# Mutating a minibinder against deoxyuridine 5'-triphosphate nucleotidohydrolase

The target is deoxyuridine 5'-triphosphate nucleotidohydrolase, and the starting design is a 93-residue minibinder. All structures and binding effects here are computed, not measured, and may be mistaken.

Target sequence: MQVKFKKLNAAIGVTIPAPAYATPGAAGIDLAASIEGPLVVAPRDRAFVPTGLAVDIPDVNVVGLVFARSGLASKHGLTLANGVGVIDSDYKGEIICAVQNNSEVPYEIKPGDRIAQMVFMPCFQVNIAYTDELTPSDRAAGGFGSTGR

Starting design: GPGNTVERTFAGRLRDFRALNAEIRDGDRVVARAYASAYRLDPDDPNRWRPSLVVKLADGEWADLSERLDEPIPVERFEAFADAFFELAARAL

The binder lays its strands against strands and loops of the target. Binder F10 rests on target E36 and G37, L14 on target P50, and F17 on target L39 and A47. Binder Y39 covers target D45, R46 and F48, while Y35, V54 and W62 gather around target V40. Binder N21 and S52 supply hydrogen bonds.

Each mutant is built from the current lead, initially this design, and compared with it.

## F17N

Binder F17, on strand 2, lies against target L39 and A47. In mutant F17N, predicted binding is diminished. Asparagine touches target A47 and F48 and hydrogen-bonds to the F48 backbone, but leaves L39. The bond probably cannot repay the lost nonpolar cover.

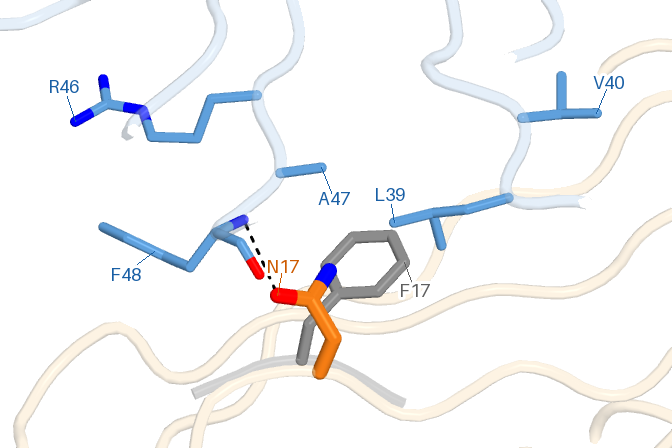
F17N near target L39, A47 and F48, with the old side chain gray, the new one orange and target residues blue. Only one of the repeated predictions is pictured each time, with dashes for its possible hydrogen bonds; only those that persist from model to model count as bonds in the text.

## F10Y/R15H/R40H

Binder F10, on strand 1, meets target E36 and G37, while R15 and R40 graze target I96 and F48, respectively. If you make F10Y/R15H/R40H, predicted binding goes down. Tyrosine keeps the ring's contacts, neither histidine holds one, and binder K56 gains a salt bridge to target E108. No single mutation can be blamed.

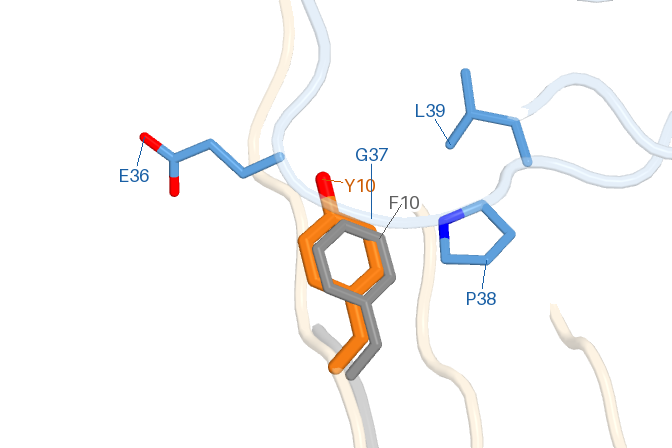
F10Y beside target E36, G37, P38 and L39.

## S52G

Binder S52, on strand 4, hydrogen-bonds to target D45. The model says S52G greatly weakens the interface, leaving no reliable pose. Glycine removes the hydroxyl and tends to loosen strands, and either effect could matter.

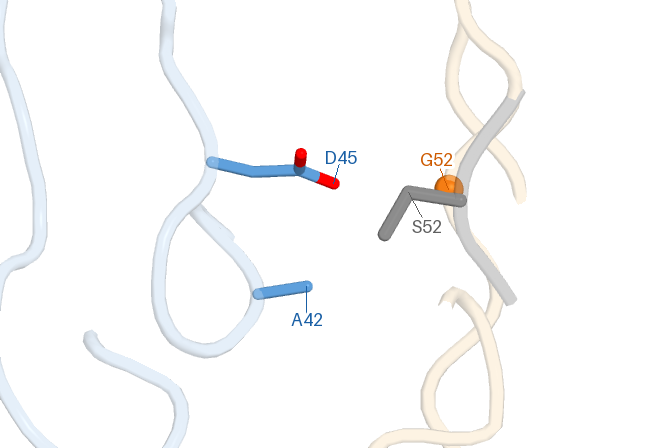
S52G, overlaid on the lead's pose, near target A42 and D45.

## F10Y/F17R

The binder is changed by F10Y/F17R, replacing the rings on target E36/G37 and L39/A47. What follows for predicted binding is impairment. Y10 keeps its partners, while R17 retains target L39, drops A47 and bonds to the V40 and R46 backbone. Binder Y35 and K56 engage target E108, but binder Y39 leaves target F48. The added polar contacts apparently do not offset the lost packing.

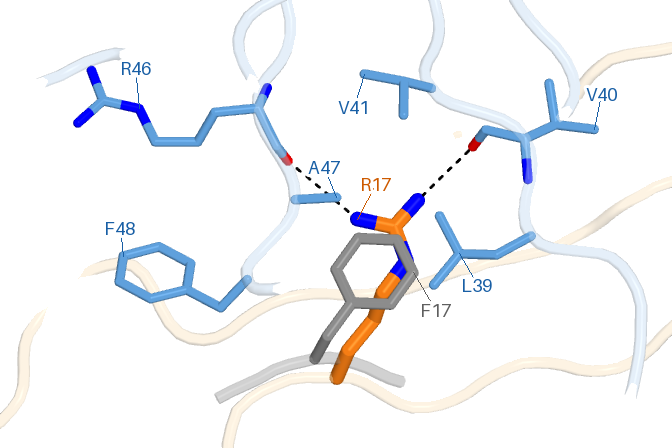
F17R among target L39, V40, R46 and A47.

## R15L/N21W

Binder R15, in a loop, skims target I96, and N21, on strand 2, hydrogen-bonds to the backbone of target P38. The R15L/N21W variant is predicted to be a much weaker binder than the current lead. No dependable pose emerges. Tryptophan may be too bulky to replace the amide, though R15L could contribute.

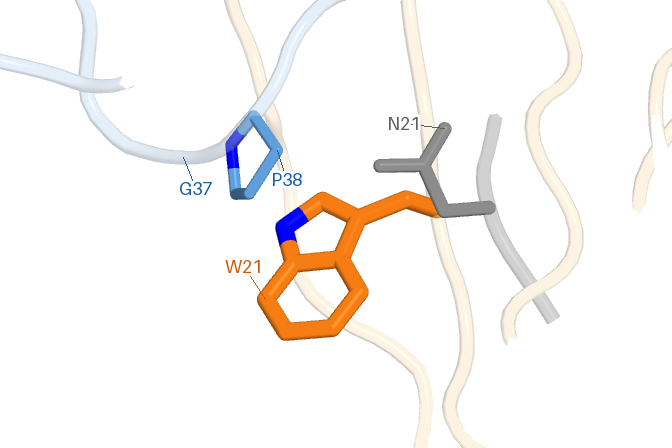
N21W next to target G37 and P38.

## V54I

Binder V54, on strand 4, nestles against target V40 and P106. In mutant V54I, predicted binding is sharply diminished, and the binder's placement becomes uncertain. Isoleucine is only one carbon larger, which suggests a snug site with no spare room.

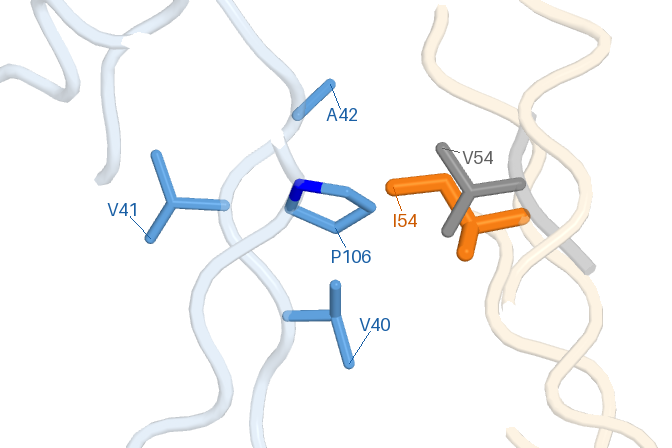
V54I facing target V40, A42 and P106.

## F17H

Binder F17 covers target L39 and A47. If you make F17H, expected binding goes down. Histidine reaches both residues, but its smaller, more polar ring probably suits these nonpolar partners less well.

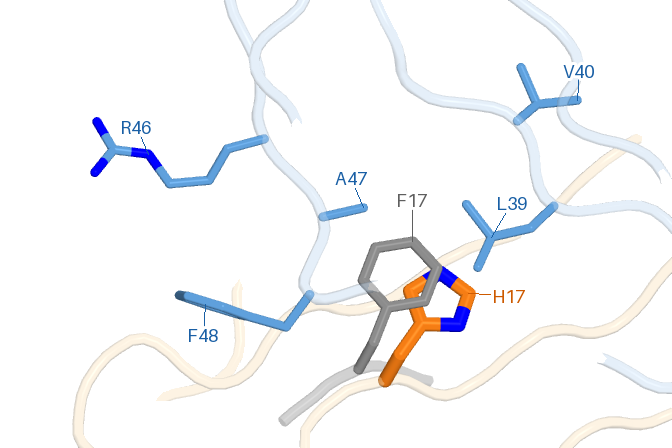
F17H near target L39, A47 and F48.

## F17W/Y35W/R50K

Binder F17 sits on target L39 and A47, Y35 on strand 3 contacts target V40, and R50 brushes target D45. The model says F17W/Y35W/R50K severely weakens the interface. There is no trustworthy pose to inspect. Two enlarged rings may crowd the surface, but their effects cannot be separated from R50K.

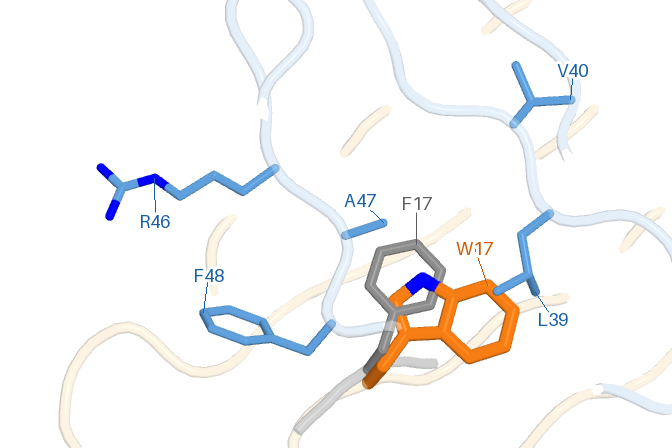
F17W, overlaid on the lead's pose, near target L39, A47 and F48.

## F10V

The binder is changed by F10V, removing the ring that rests on target E36 and G37. What follows for predicted binding is enhancement, and this mutant becomes the current lead.

Valine makes no lasting target contact. Elsewhere, binder L14 gains target F48 and I96, and K56 pairs with target E108, while binder Y39 stops packing against target D45. The binder may be settling differently. The salt bridge is an incomplete explanation, since it also appears in mutants that fare worse.

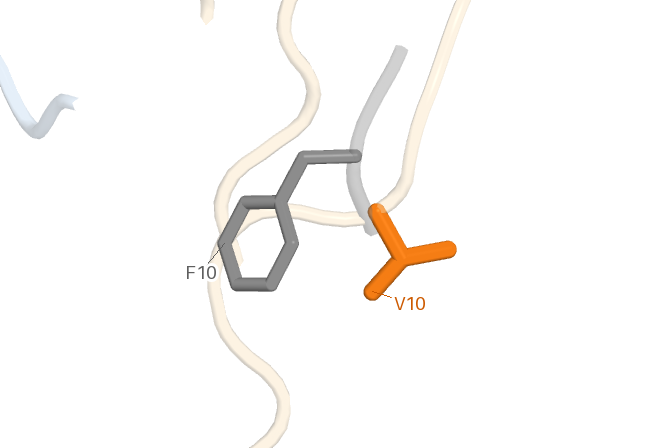
F10V, with the old binder overlaid on the new pose and no target residue close enough to draw.

## V10F/G12L/F17Y

Binder V10 and G12, on strand 1, have no steady partners, and F17 now touches target L39, A47 and F48. The V10F/G12L/F17Y variant is predicted to be the stronger binder and takes over as the current lead.

Restored F10 meets target E36, G37 and L39, L12 reaches target L39 and P50, and Y17 keeps the old ring's partners. Leucine plausibly fills space that glycine leaves empty, but the credit belongs to the set. Valine at position 10 is evidently not required.

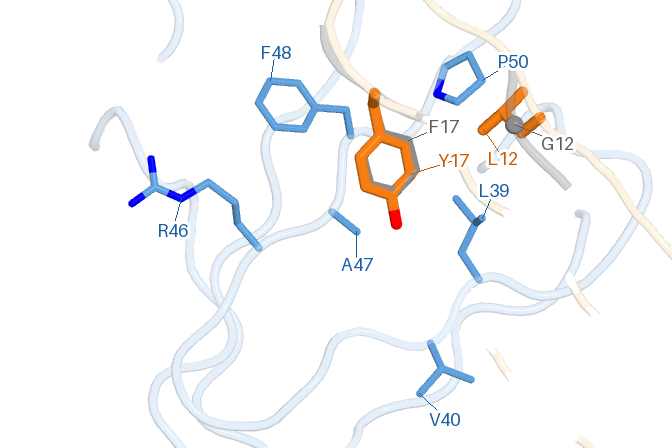
F17Y and G12L around target L39, A47, F48 and P50.

## Y35M/Y39W/K56N

Binder Y35 contacts target V40, and K56 pairs with target E108. Binder Y39, on strand 3, lies across target D45, R46 and F48, hydrogen-bonding to D45. In mutant Y35M/Y39W/K56N, predicted binding is greatly diminished, with no convincing pose. Two hydroxyls and a positive charge disappear together, so the cause is unresolved.

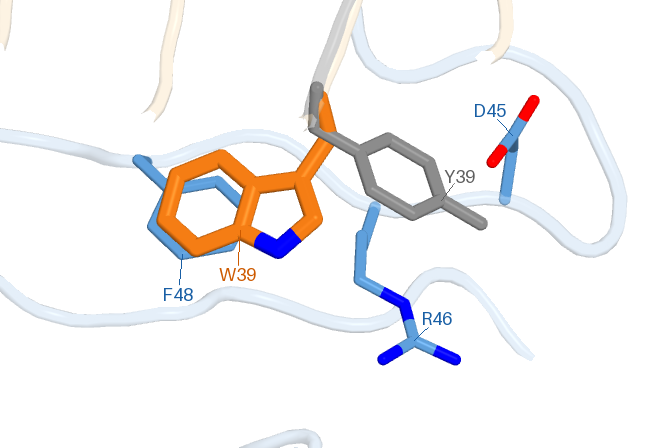
Y39W, overlaid on the lead's pose, near target D45, R46 and F48.

## Y35L/S52P/V54I

Binder Y35 touches target V40, S52 now only skims target A42 and D45, and V54 fits against target V40, A42 and P106. If you make Y35L/S52P/V54I, predicted binding drops steeply. The pose is unreliable. V54I is already damaging alone in the starting design, and proline may also disrupt strand 4.

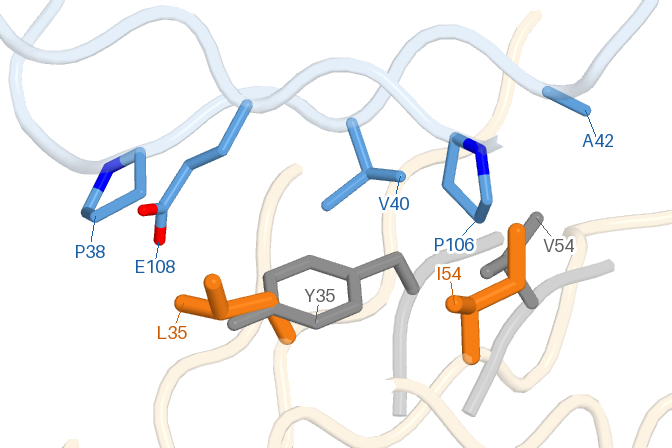
V54I and Y35L near target V40, A42, P106 and E108.

## Y17P/L88Q

Binder Y17 covers target L39, A47 and F48, while L88, in the helix, has no steady target contact. The model says Y17P/L88Q greatly weakens the interface.

P17 loses target A47, binder L12 leaves target L39 and P50, and L14 leaves target F48. Binder R15 instead reaches target S34, P50 and E94. Proline probably distorts strand 2, although Q88, still without a partner, could unsettle the fold.

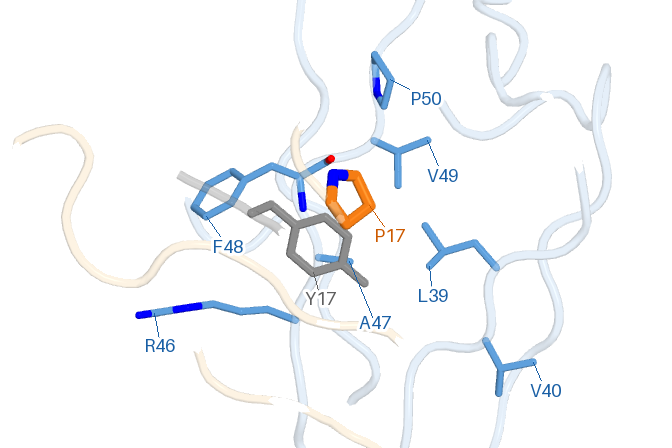
Y17P among target L39, A47, F48 and P50.

## A19I/Y39Q

The binder is changed by A19I/Y39Q, where A19 grazes target L39 and Y39 spans target D45, R46 and F48. What follows for predicted binding is impairment.

I19 gains target L39 as binder L12 loses it. Q39 hydrogen-bonds to target D45 and R46 and still packs against R46 and F48. Isoleucine may simply displace a neighbor, and glutamine's bonds may not replace a broad ring.

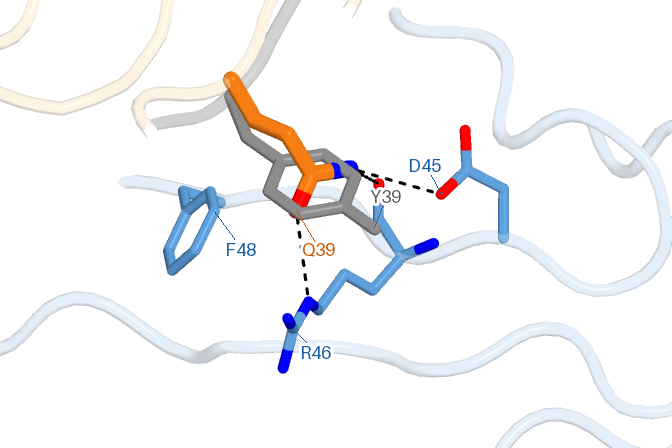
Y39Q beside target D45, R46 and F48.

## Y17K

Binder Y17 rests on target L39, A47 and F48. The Y17K variant is expected to be the weaker binder.

Lysine keeps target L39 and A47, forms a salt bridge with D45 and bonds to the R46 backbone, but loses F48. Binder F10 and D16 gain contacts, while L12 leaves target P50 and L14 leaves target F48 and I96. Nonpolar packing again seems worth more here than new polar bonds.

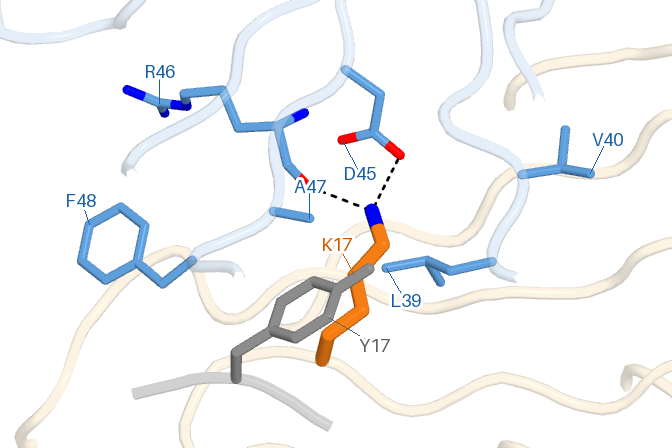
Y17K near target L39, D45, R46 and A47.

## Y17W/Y39F/K56L

Binder Y17 covers target L39, A47 and F48, Y39 bonds to target D45, and K56 pairs with target E108. In mutant Y17W/Y39F/K56L, predicted binding is strongly diminished.

W17 keeps its partners, F39 retains only target F48, and L56 just brushes target P106. Binder R33 takes over target E108, and W62 trades target V40 for P43. Losing the hydroxyl and lysine may shift the binder, though tryptophan's bulk could too.

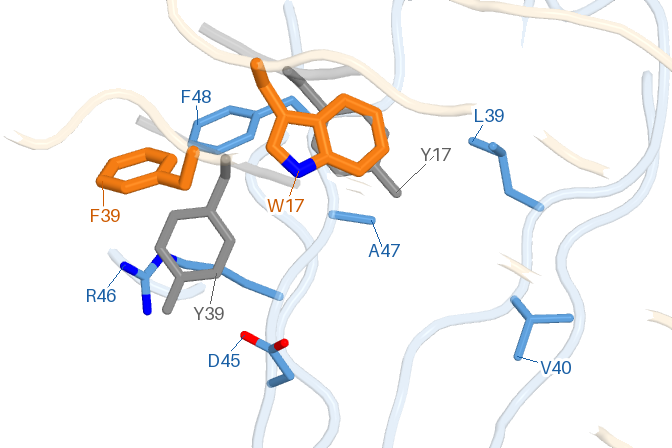
Y17W and Y39F around target L39, D45, R46 and F48.

## P2A/L69G

Binder P2 and L69 lie in loops without steady target contacts. If you make P2A/L69G, predicted binding goes up, and the mutant becomes the current lead. Neither new residue engages the target, so contacts do not explain the gain.

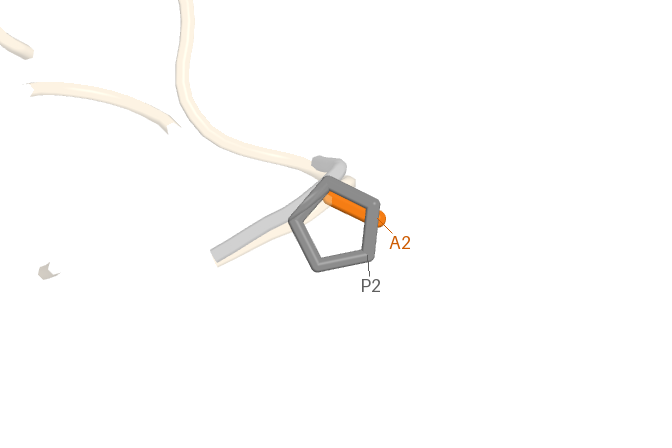
P2A, with no target residue close enough to draw.

## The final design and what the target favors

The best design carries P2A/G12L/F17Y/L69G, with position 10 back to phenylalanine. It is predicted to bind far better than the start, with a confidently modelled interface.

Final design: GAGNTVERTFALRLRDYRALNAEIRDGDRVVARAYASAYRLDPDDPNRWRPSLVVKLADGEWADLSERGDEPIPVERFEAFADAFFELAARAL

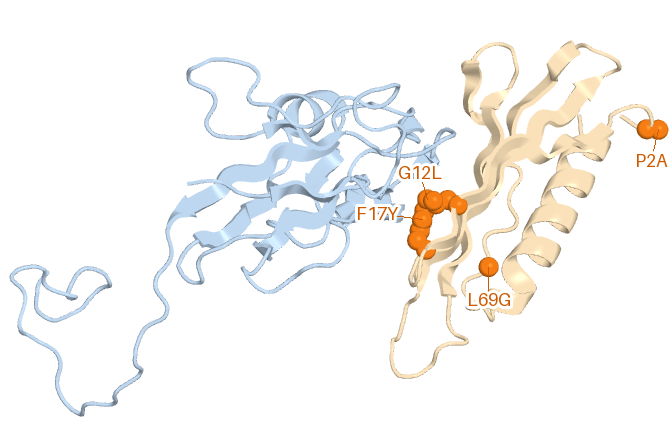
The final complex, with the target pale blue, the binder pale orange and side chains that differ from the start as orange spheres.

The predictions favor nonpolar cover over target L39, A47, F48, P50 and I96, supplied by binder L12, L14 and Y17. Position 17 does best with phenylalanine or tyrosine, while position 10 can accept phenylalanine or valine depending on context. Around target V40, A42 and P106, they favor a compact V54 flanked by the aromatic Y35 and W62.

The favored designs also keep binder Y39 over target R46 and F48, along with well-placed polar groups: N21 for the target P38 backbone, S52 for target D45 and K56 for target E108. Apart from S52, these residues are changed only in combinations, so their individual importance is less certain.

The predictions argue against isoleucine at 54, glycine at 52, and trading the ring at 17 for smaller polar or charged side chains. Prolines in the contacting strands and added tryptophans also appear only in mutants that fare poorly. On this surface, extra hydrogen bonds and salt bridges seem a poor exchange for close nonpolar packing.